# Side-chain changes in a minibinder against an exoribonuclease domain protein

Target sequence: MLDMVVAAHIARTTSGEFVVDPRKSQITDGCSECTLALMPNQNQIVCCDIRGGHLTSTEIEELITFATEKSMKLYPVLRKALLATISMQEGSAC

Starting minibinder, 73 residues: SDELYEKIELAREIAAIILRQLNLPDVSKDDVRVIDIEANDDYIRVRLRARDGREIDVELEDGRIRIFFEPAN

Predicted complex (target, then binder):
């Protein structure tokens, strides 16, 4: 099993709604953004970067928890895509 | 000042939040110790040590929070 770093980019709107992988138009004044990178096989956070807004500690916890959850859910999808790519390359070689 | 104290306390809360996410669900800010502070007018970096010896840096700079782990000693 390869070690992978998986990252999620999350915006929290002024109404408290979370947006995964936001476009620039979805990021308005007062919004907060979080980028969180982790290594799922090691169950380890590599770094977290939070920008914008004026967040309370409770709101910061909600944002980090959401970003962690989304990062962890991305890993199986990315792993499956990598394995499918490897299988296609091997089939082509035949 | 009161502003510096508040930022240091926020850094401890953030460190506890990060530690709780994956491996240490019972950690509170009381379980992390400040071991270094670097600060100027617009910037503070707080290095914190958890009970298990892991060190976490929290950087607070106008509107931005950055968190990363330091290698264990």
């Amino acid at each position: 099993m390869l070690d992978m770093v998986v990252a999620a980019h999350i915006a929290r709107t002024t109404s408290g709604e979370f947006v995964v992988d936001p476009r620039k138009s979805q990021i308005t004044d007062g919004c907060s953004e979080c980028t969180l990178a982790l290594m799922p096989n090691q169950n380890q956070i590599v770094c977290c970067d939070i920008r914008g807004g004026h967040l309370t500690s409770t709101e910061i916890e909600e944002l980090i928890t959401f970003a962690t959850e989304k990062s962890m859910k991305l890993y199986p999808v990315l792993r499956k895509a990598l394995l499918a790519t490897i299988s296609m390359q091997e089939g082509s070689a035949c | 000042s009161d502003e510096l104290y508040e930022k240091i306390e926020l850094a401890r809360e953030i460190a506890a939040i990060i530690l709780r996410q994956l491996n240490l669900p019972d950690v509170s800010k009381d379980d992390v110790r400040v071991i270094d502070i670097e600060a100027n007018d617009d910037y503070i970096r707080v290095r914190l040590r958890a009970r298990d010896g892991r060190e976490i840096d929290v950087e607070l700079e106008d509107g931005r929070i950055r968190i990363f782990f330091e290698p264990a000693n």

The target was an exoribonuclease phosphorolytic domain-containing protein from Strongyloidea. Its site comprised a helical face from Ser57 to Thr68 and a neighbouring strand region from Asn43 to Arg51, followed by Gly52. The binder laid its first helix against the helical face and paired its fourth strand with the target's strand through backbone hydrogen bonds.

All structures and binding effects described here were computed, and none was measured. Each candidate was compared with the running best, initially the starting design.

## I17T

Binder Ile17, in the first helix, rested against target Glu61 and Ile64. When introduced into this binder, I17T was predicted to impair binding severely, and it was dropped. No reliable pose emerged, so the new contacts were unknown. Threonine is smaller, more polar and less favourable in helices, and probably made a poor partner for target Ile64.

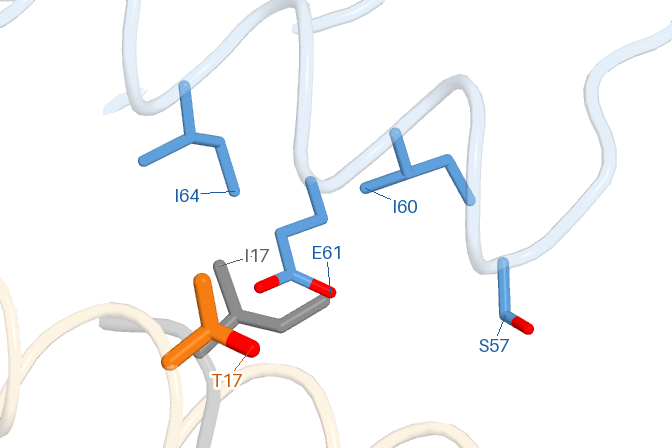
I17T near target Ser57, Ile60, Glu61 and Ile64, with the old side chain gray, the new one orange and target residues blue. In every panel, a dashed line is a polar contact in that particular model; the text counts only contacts that most of the models share.

## I65F

Binder Ile65, in the fourth strand, made a backbone hydrogen bond with target Ile50 and touched Ile60. The I65F substitution reduced predicted affinity. Phenylalanine kept both interactions and added side-chain contact with Ile50, so lost contacts did not explain the result. The ring may have been too bulky for this space.

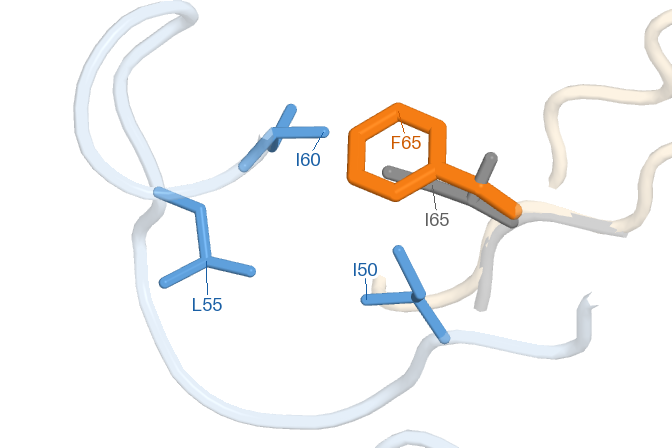
I65F with target Ile50, Leu55 and Ile60.

## Q21E

Binder Gln21, in the first helix, lay against target Ile64, Thr65 and Thr68 and hydrogen-bonded to Thr65. With Q21E, the modelled complex seemed more loosely bound. Glutamate kept the hydrogen bond and both threonines but lost Ile64, while binder Leu10 gained contact with target Ser57. Placing a charge against this uncharged patch may have been costly.

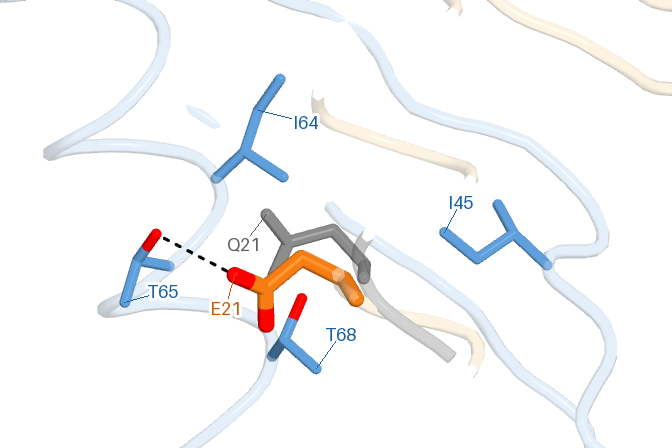
Q21E with target Ile45, Ile64, Thr65 and Thr68.

## D26H

Binder Asp26 sat in a loop without lasting target contact. D26H left predicted binding level with the running best. Histidine also stayed clear of the target, which probably explained why removing the negative charge mattered little.

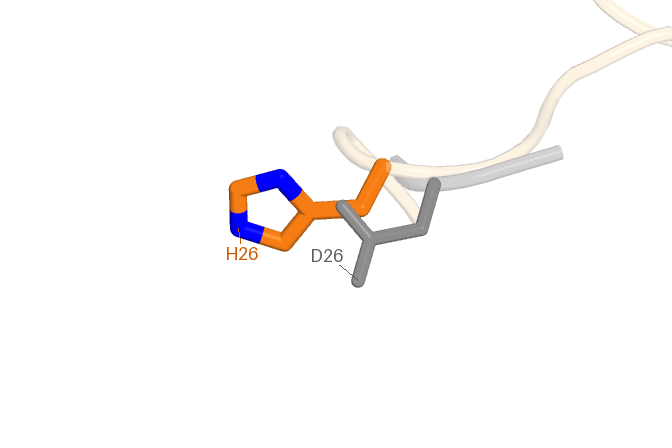
D26H, with no target residue near enough to draw.

## R66M

Binder Arg66, in the fourth strand, only grazed target Cys48 and Asp49. R66M had no appreciable effect on predicted binding. Methionine settled against Asp49, and binder Glu13 gained packing against target Ser57. Arginine's charge had apparently contributed little, despite the nearby aspartate.

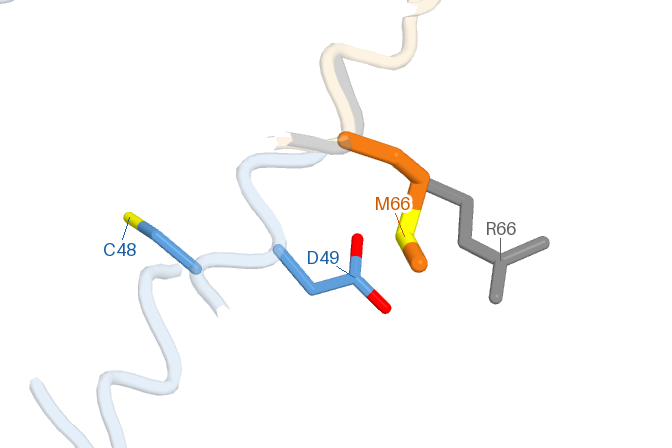
R66M with target Cys48 and Asp49.

## F68T

Binder Phe68, on the same strand, brushed target Val46 and Cys47. The F68T substitution was essentially neutral for predicted affinity. Threonine made the same faint contacts, suggesting that the interface had little use for the aromatic ring.

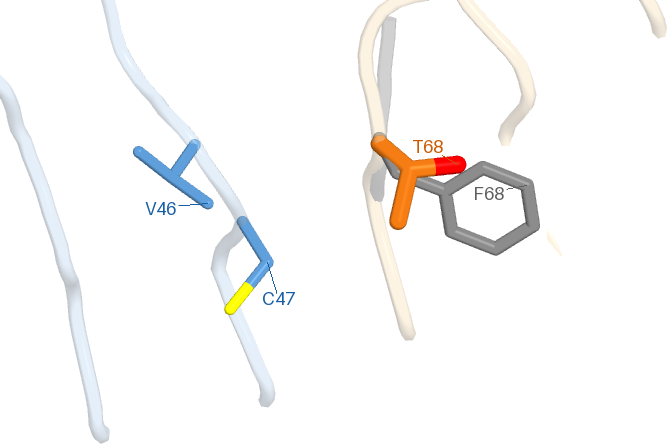
F68T with target Val46 and Cys47.

## R66K

This candidate replaced binder Arg66, at the fringe of target Cys48 and Asp49, with another positive residue. With R66K, the modelled complex seemed about as tightly bound. Lysine remained equally peripheral, so the shape of the charged group appeared unimportant.

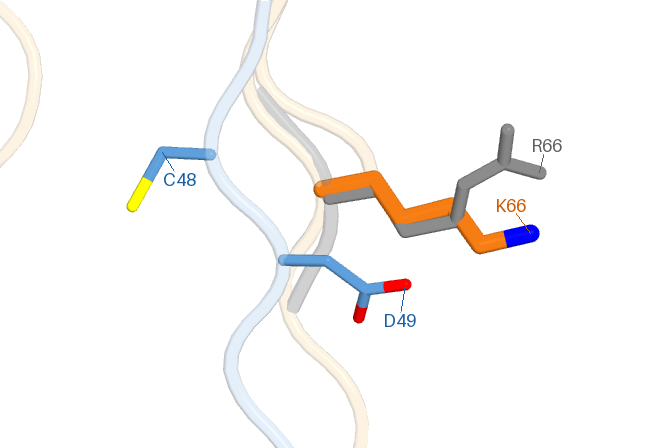
R66K with target Cys48 and Asp49.

## I65V

Valine removed a carbon from binder Ile65, which touched target Ile60 and paired with the backbone of Ile50. Predicted binding for I65V was flat against the running best. The Ile60 contact disappeared, but the backbone hydrogen bond survived. A compact, branched side chain that suits a strand seemed sufficient here.

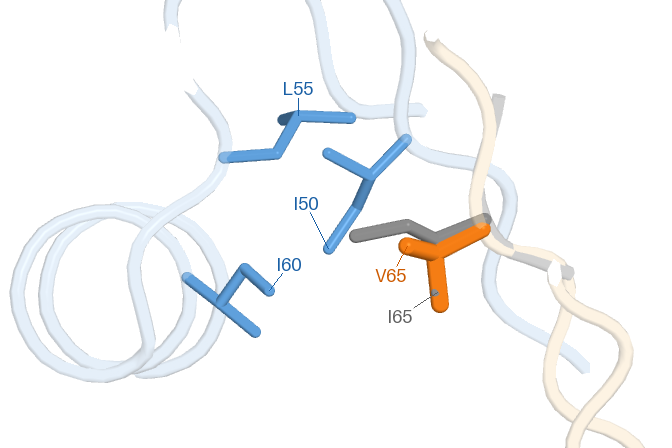
I65V with target Ile50, Leu55 and Ile60.

## L22M

Binder Leu22, in the loop after the first helix, lay against target Asn43, Gln44 and Ile45, with a backbone hydrogen bond to Asn43. L22M greatly improved predicted binding, and this candidate became the running best.

Methionine kept Gln44 and Ile45 but gave up Asn43, while binder Arg54, in the third strand, gained a hydrogen bond to target Gln44. The flexible, unbranched side chain may have let this edge of the interface settle more comfortably. Its own fit could not be separated from the contribution of the new hydrogen bond.

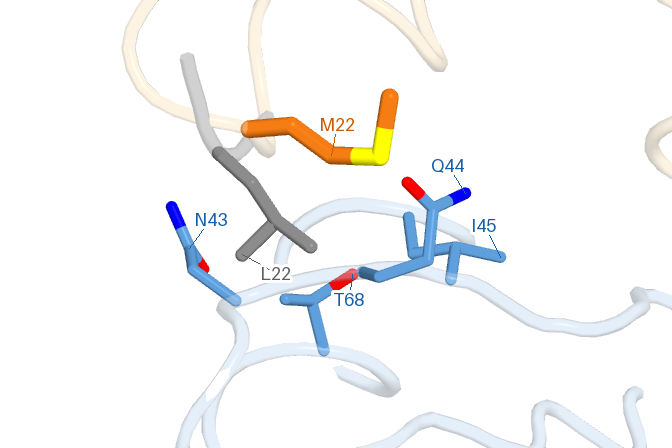
L22M with target Asn43, Gln44, Ile45 and Thr68.

## R20W

Binder Arg20, in the first helix, formed a salt bridge with target Glu61. Added to the design carrying L22M, the R20W substitution lowered predicted affinity. Tryptophan found no persistent target contact, so the likely cost was a charge pair lost with nothing to replace it.

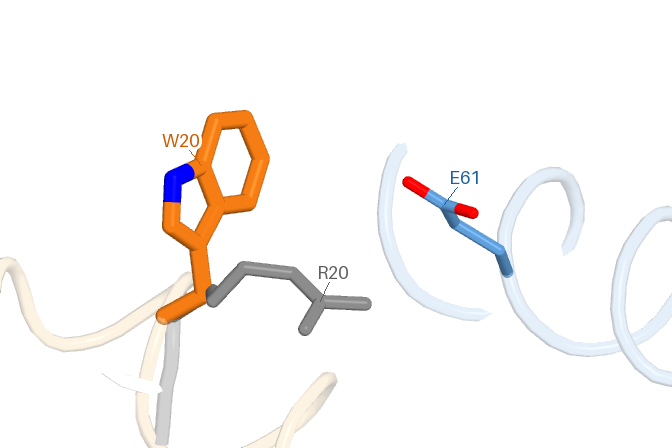
R20W with target Glu61.

## R66Q

This change put a neutral, polar side chain in place of binder Arg66, which skimmed target Cys48 and Asp49. With R66Q, the modelled complex seemed no tighter or looser. Glutamine also only skimmed them. Together with methionine and lysine, it suggested a position largely indifferent to charge.

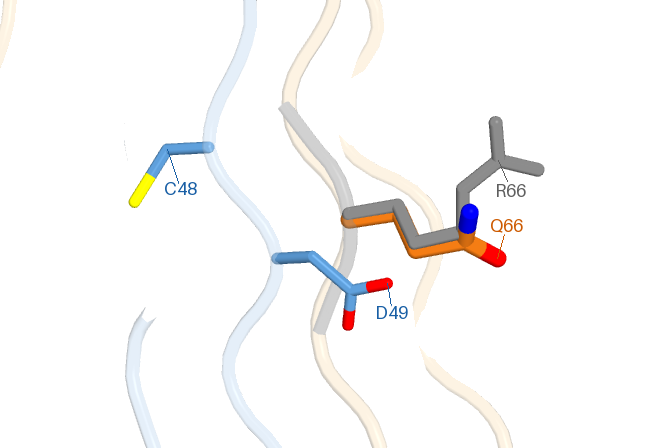
R66Q with target Cys48 and Asp49.

## I44L

Binder Ile44, in the second strand, had no regular contact with the target. I44L held predicted binding near that of the running best. Leucine stayed out of the interface too, and presumably served the binder's fold similarly.

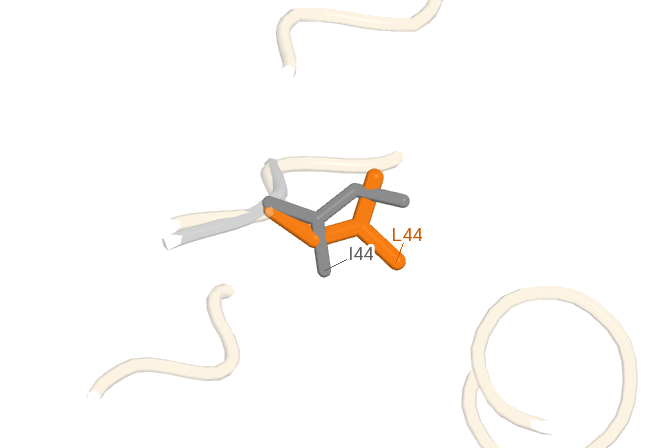
I44L, with no target residue within drawing range.

## Q21T

In the running best, binder Gln21 touched target Ile45, Ile64, Thr65 and Thr68 and hydrogen-bonded to Thr65. Introducing Q21T impaired predicted binding. Threonine retained Ile64 and Thr68 but lost Ile45 and Thr65, including the hydrogen bond. Its branching next to the backbone may have fitted this helical position poorly.

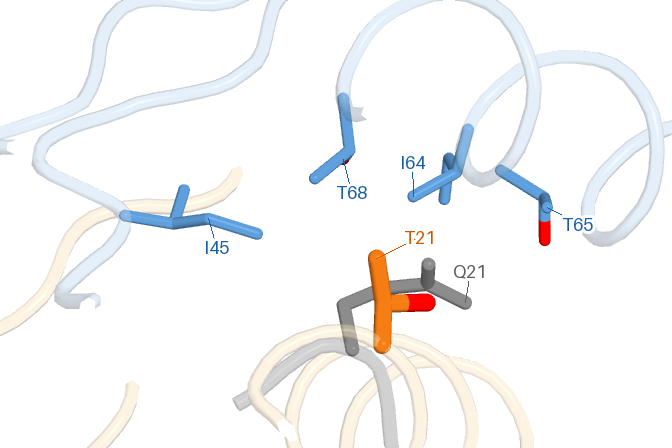
Q21T with target Ile45, Ile64, Thr65 and Thr68.

## I67V

Binder Ile67, in the fourth strand, met target Cys48 through both its side chain and a backbone hydrogen bond. The I67V substitution left predicted affinity about the same. Valine preserved both interactions, although binder Ile14 lost contact with target Ile60. The intact strand pairing probably made the smaller residue tolerable.

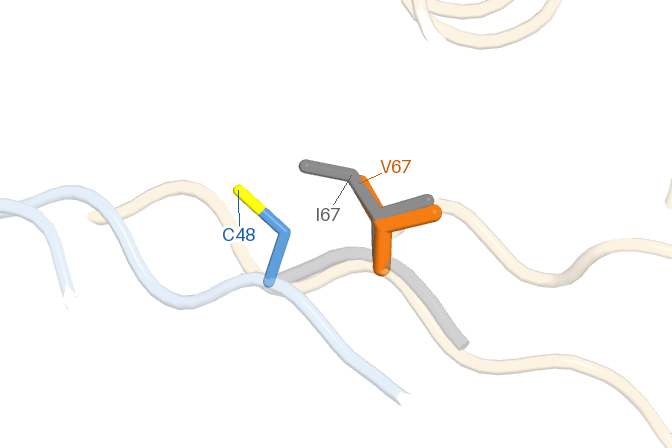
I67V with target Cys48.

## Q21N

This change kept the amide of binder Gln21 but shortened the side chain that reached target Ile45, Ile64, Thr65 and Thr68. With Q21N, the modelled complex seemed more tightly bound, and the candidate became the running best, carrying L22M+Q21N.

Asparagine touched only Thr68 and made no hydrogen bond to Thr65, so the contacts did not explain the gain. A short, neutral amide may have fitted more easily than glutamine, without glutamate's charge or threonine's branching next to the backbone.

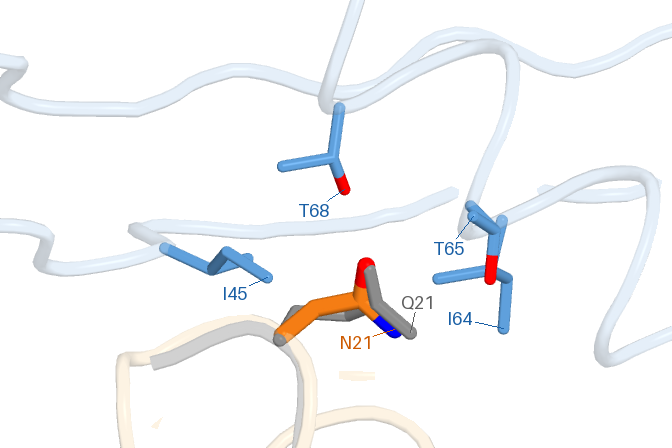
Q21N with target Ile45, Ile64, Thr65 and Thr68.

## I67M

Methionine offered a longer reach than binder Ile67, which lay against target Cys48 and bonded to its backbone. For I67M, predicted binding was on a par with the running best. Methionine kept those interactions and added target Cys47, but binder Ile14 lost target Ile60, and binder Arg64 lost target Arg51. Gains and losses may have balanced, with the strand pairing again preserved.

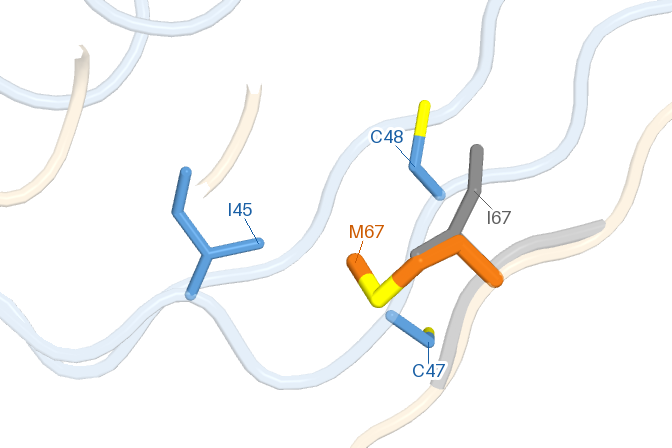
I67M with target Ile45, Cys47 and Cys48.

## I65R

This candidate put a long, charged side chain at binder Ile65, beside target Ile50 and Ile60. I65R weakened predicted binding and was not kept. Arginine only grazed target Ile50, Arg51, Gly52 and Leu55. The backbone bond to Ile50 and the Ile60 contact vanished, as did the bond from binder Arg54 to target Gln44. Size and charge in this nonpolar space probably disturbed the strand pairing.

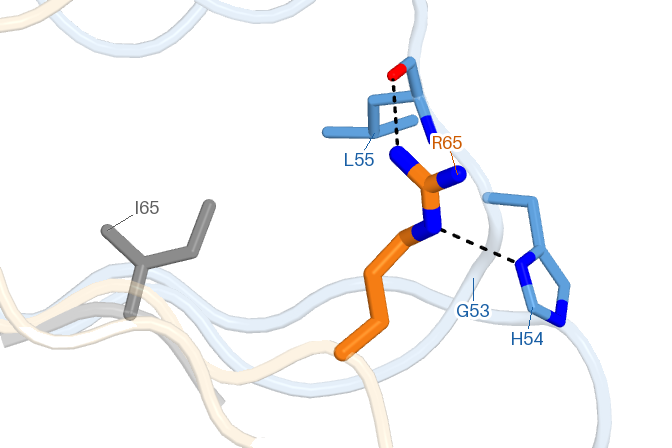
I65R with target Gly53, His54 and Leu55, the old binder overlaid on the new pose.

## The final design

The best design carried L22M+Q21N. It had a confidently modelled interface and was predicted to bind far better than the start.

Final sequence: SDELYEKIELAREIAAIILRNMNLPDVSKDDVRVIDIEANDDYIRVRLRARDGREIDVELEDGRIRIFFEPAN

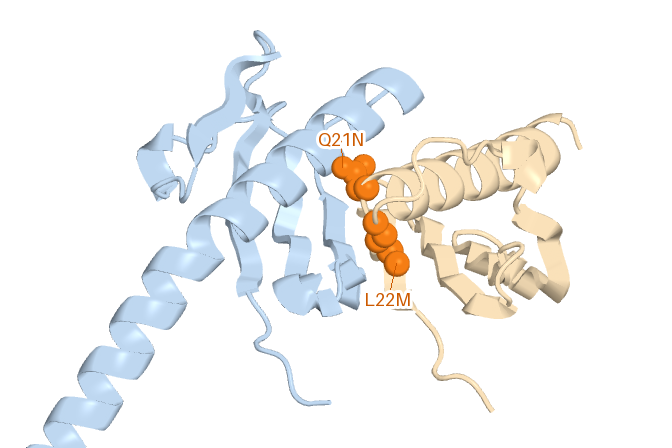
The final complex, with the target pale blue, the binder pale orange and the changed side chains as orange spheres.

## What this target wants from a binder

On the helical face, the predictions favoured keeping nonpolar Ile17 against target Ile64 and positive Arg20 opposite target Glu61. Binder Ile14, Ile18 and Phe69 added hydrophobic contact with target Ile60, Ile64 and Ile45, but were never varied. Near the end of the binder's helix, the preferred residues were a short amide, Asn21, beside target Thr68 and flexible Met22 against target Gln44 and Ile45, with binder Arg54 bonding to Gln44.

Along the strand, the favoured designs kept backbone bonds from binder positions 63, 65 and 67 to target Gly52, Ile50 and Cys48, alongside the untested salt bridge from binder Arg64 to target Asp49. Position 65 suited compact isoleucine or valine, and position 67 accepted isoleucine, valine or methionine. Binder positions 26, 44, 66 and 68 tolerated the changes tried. The predictions argued against threonine at 17, tryptophan at 20, glutamate or threonine at 21, and phenylalanine or arginine at 65.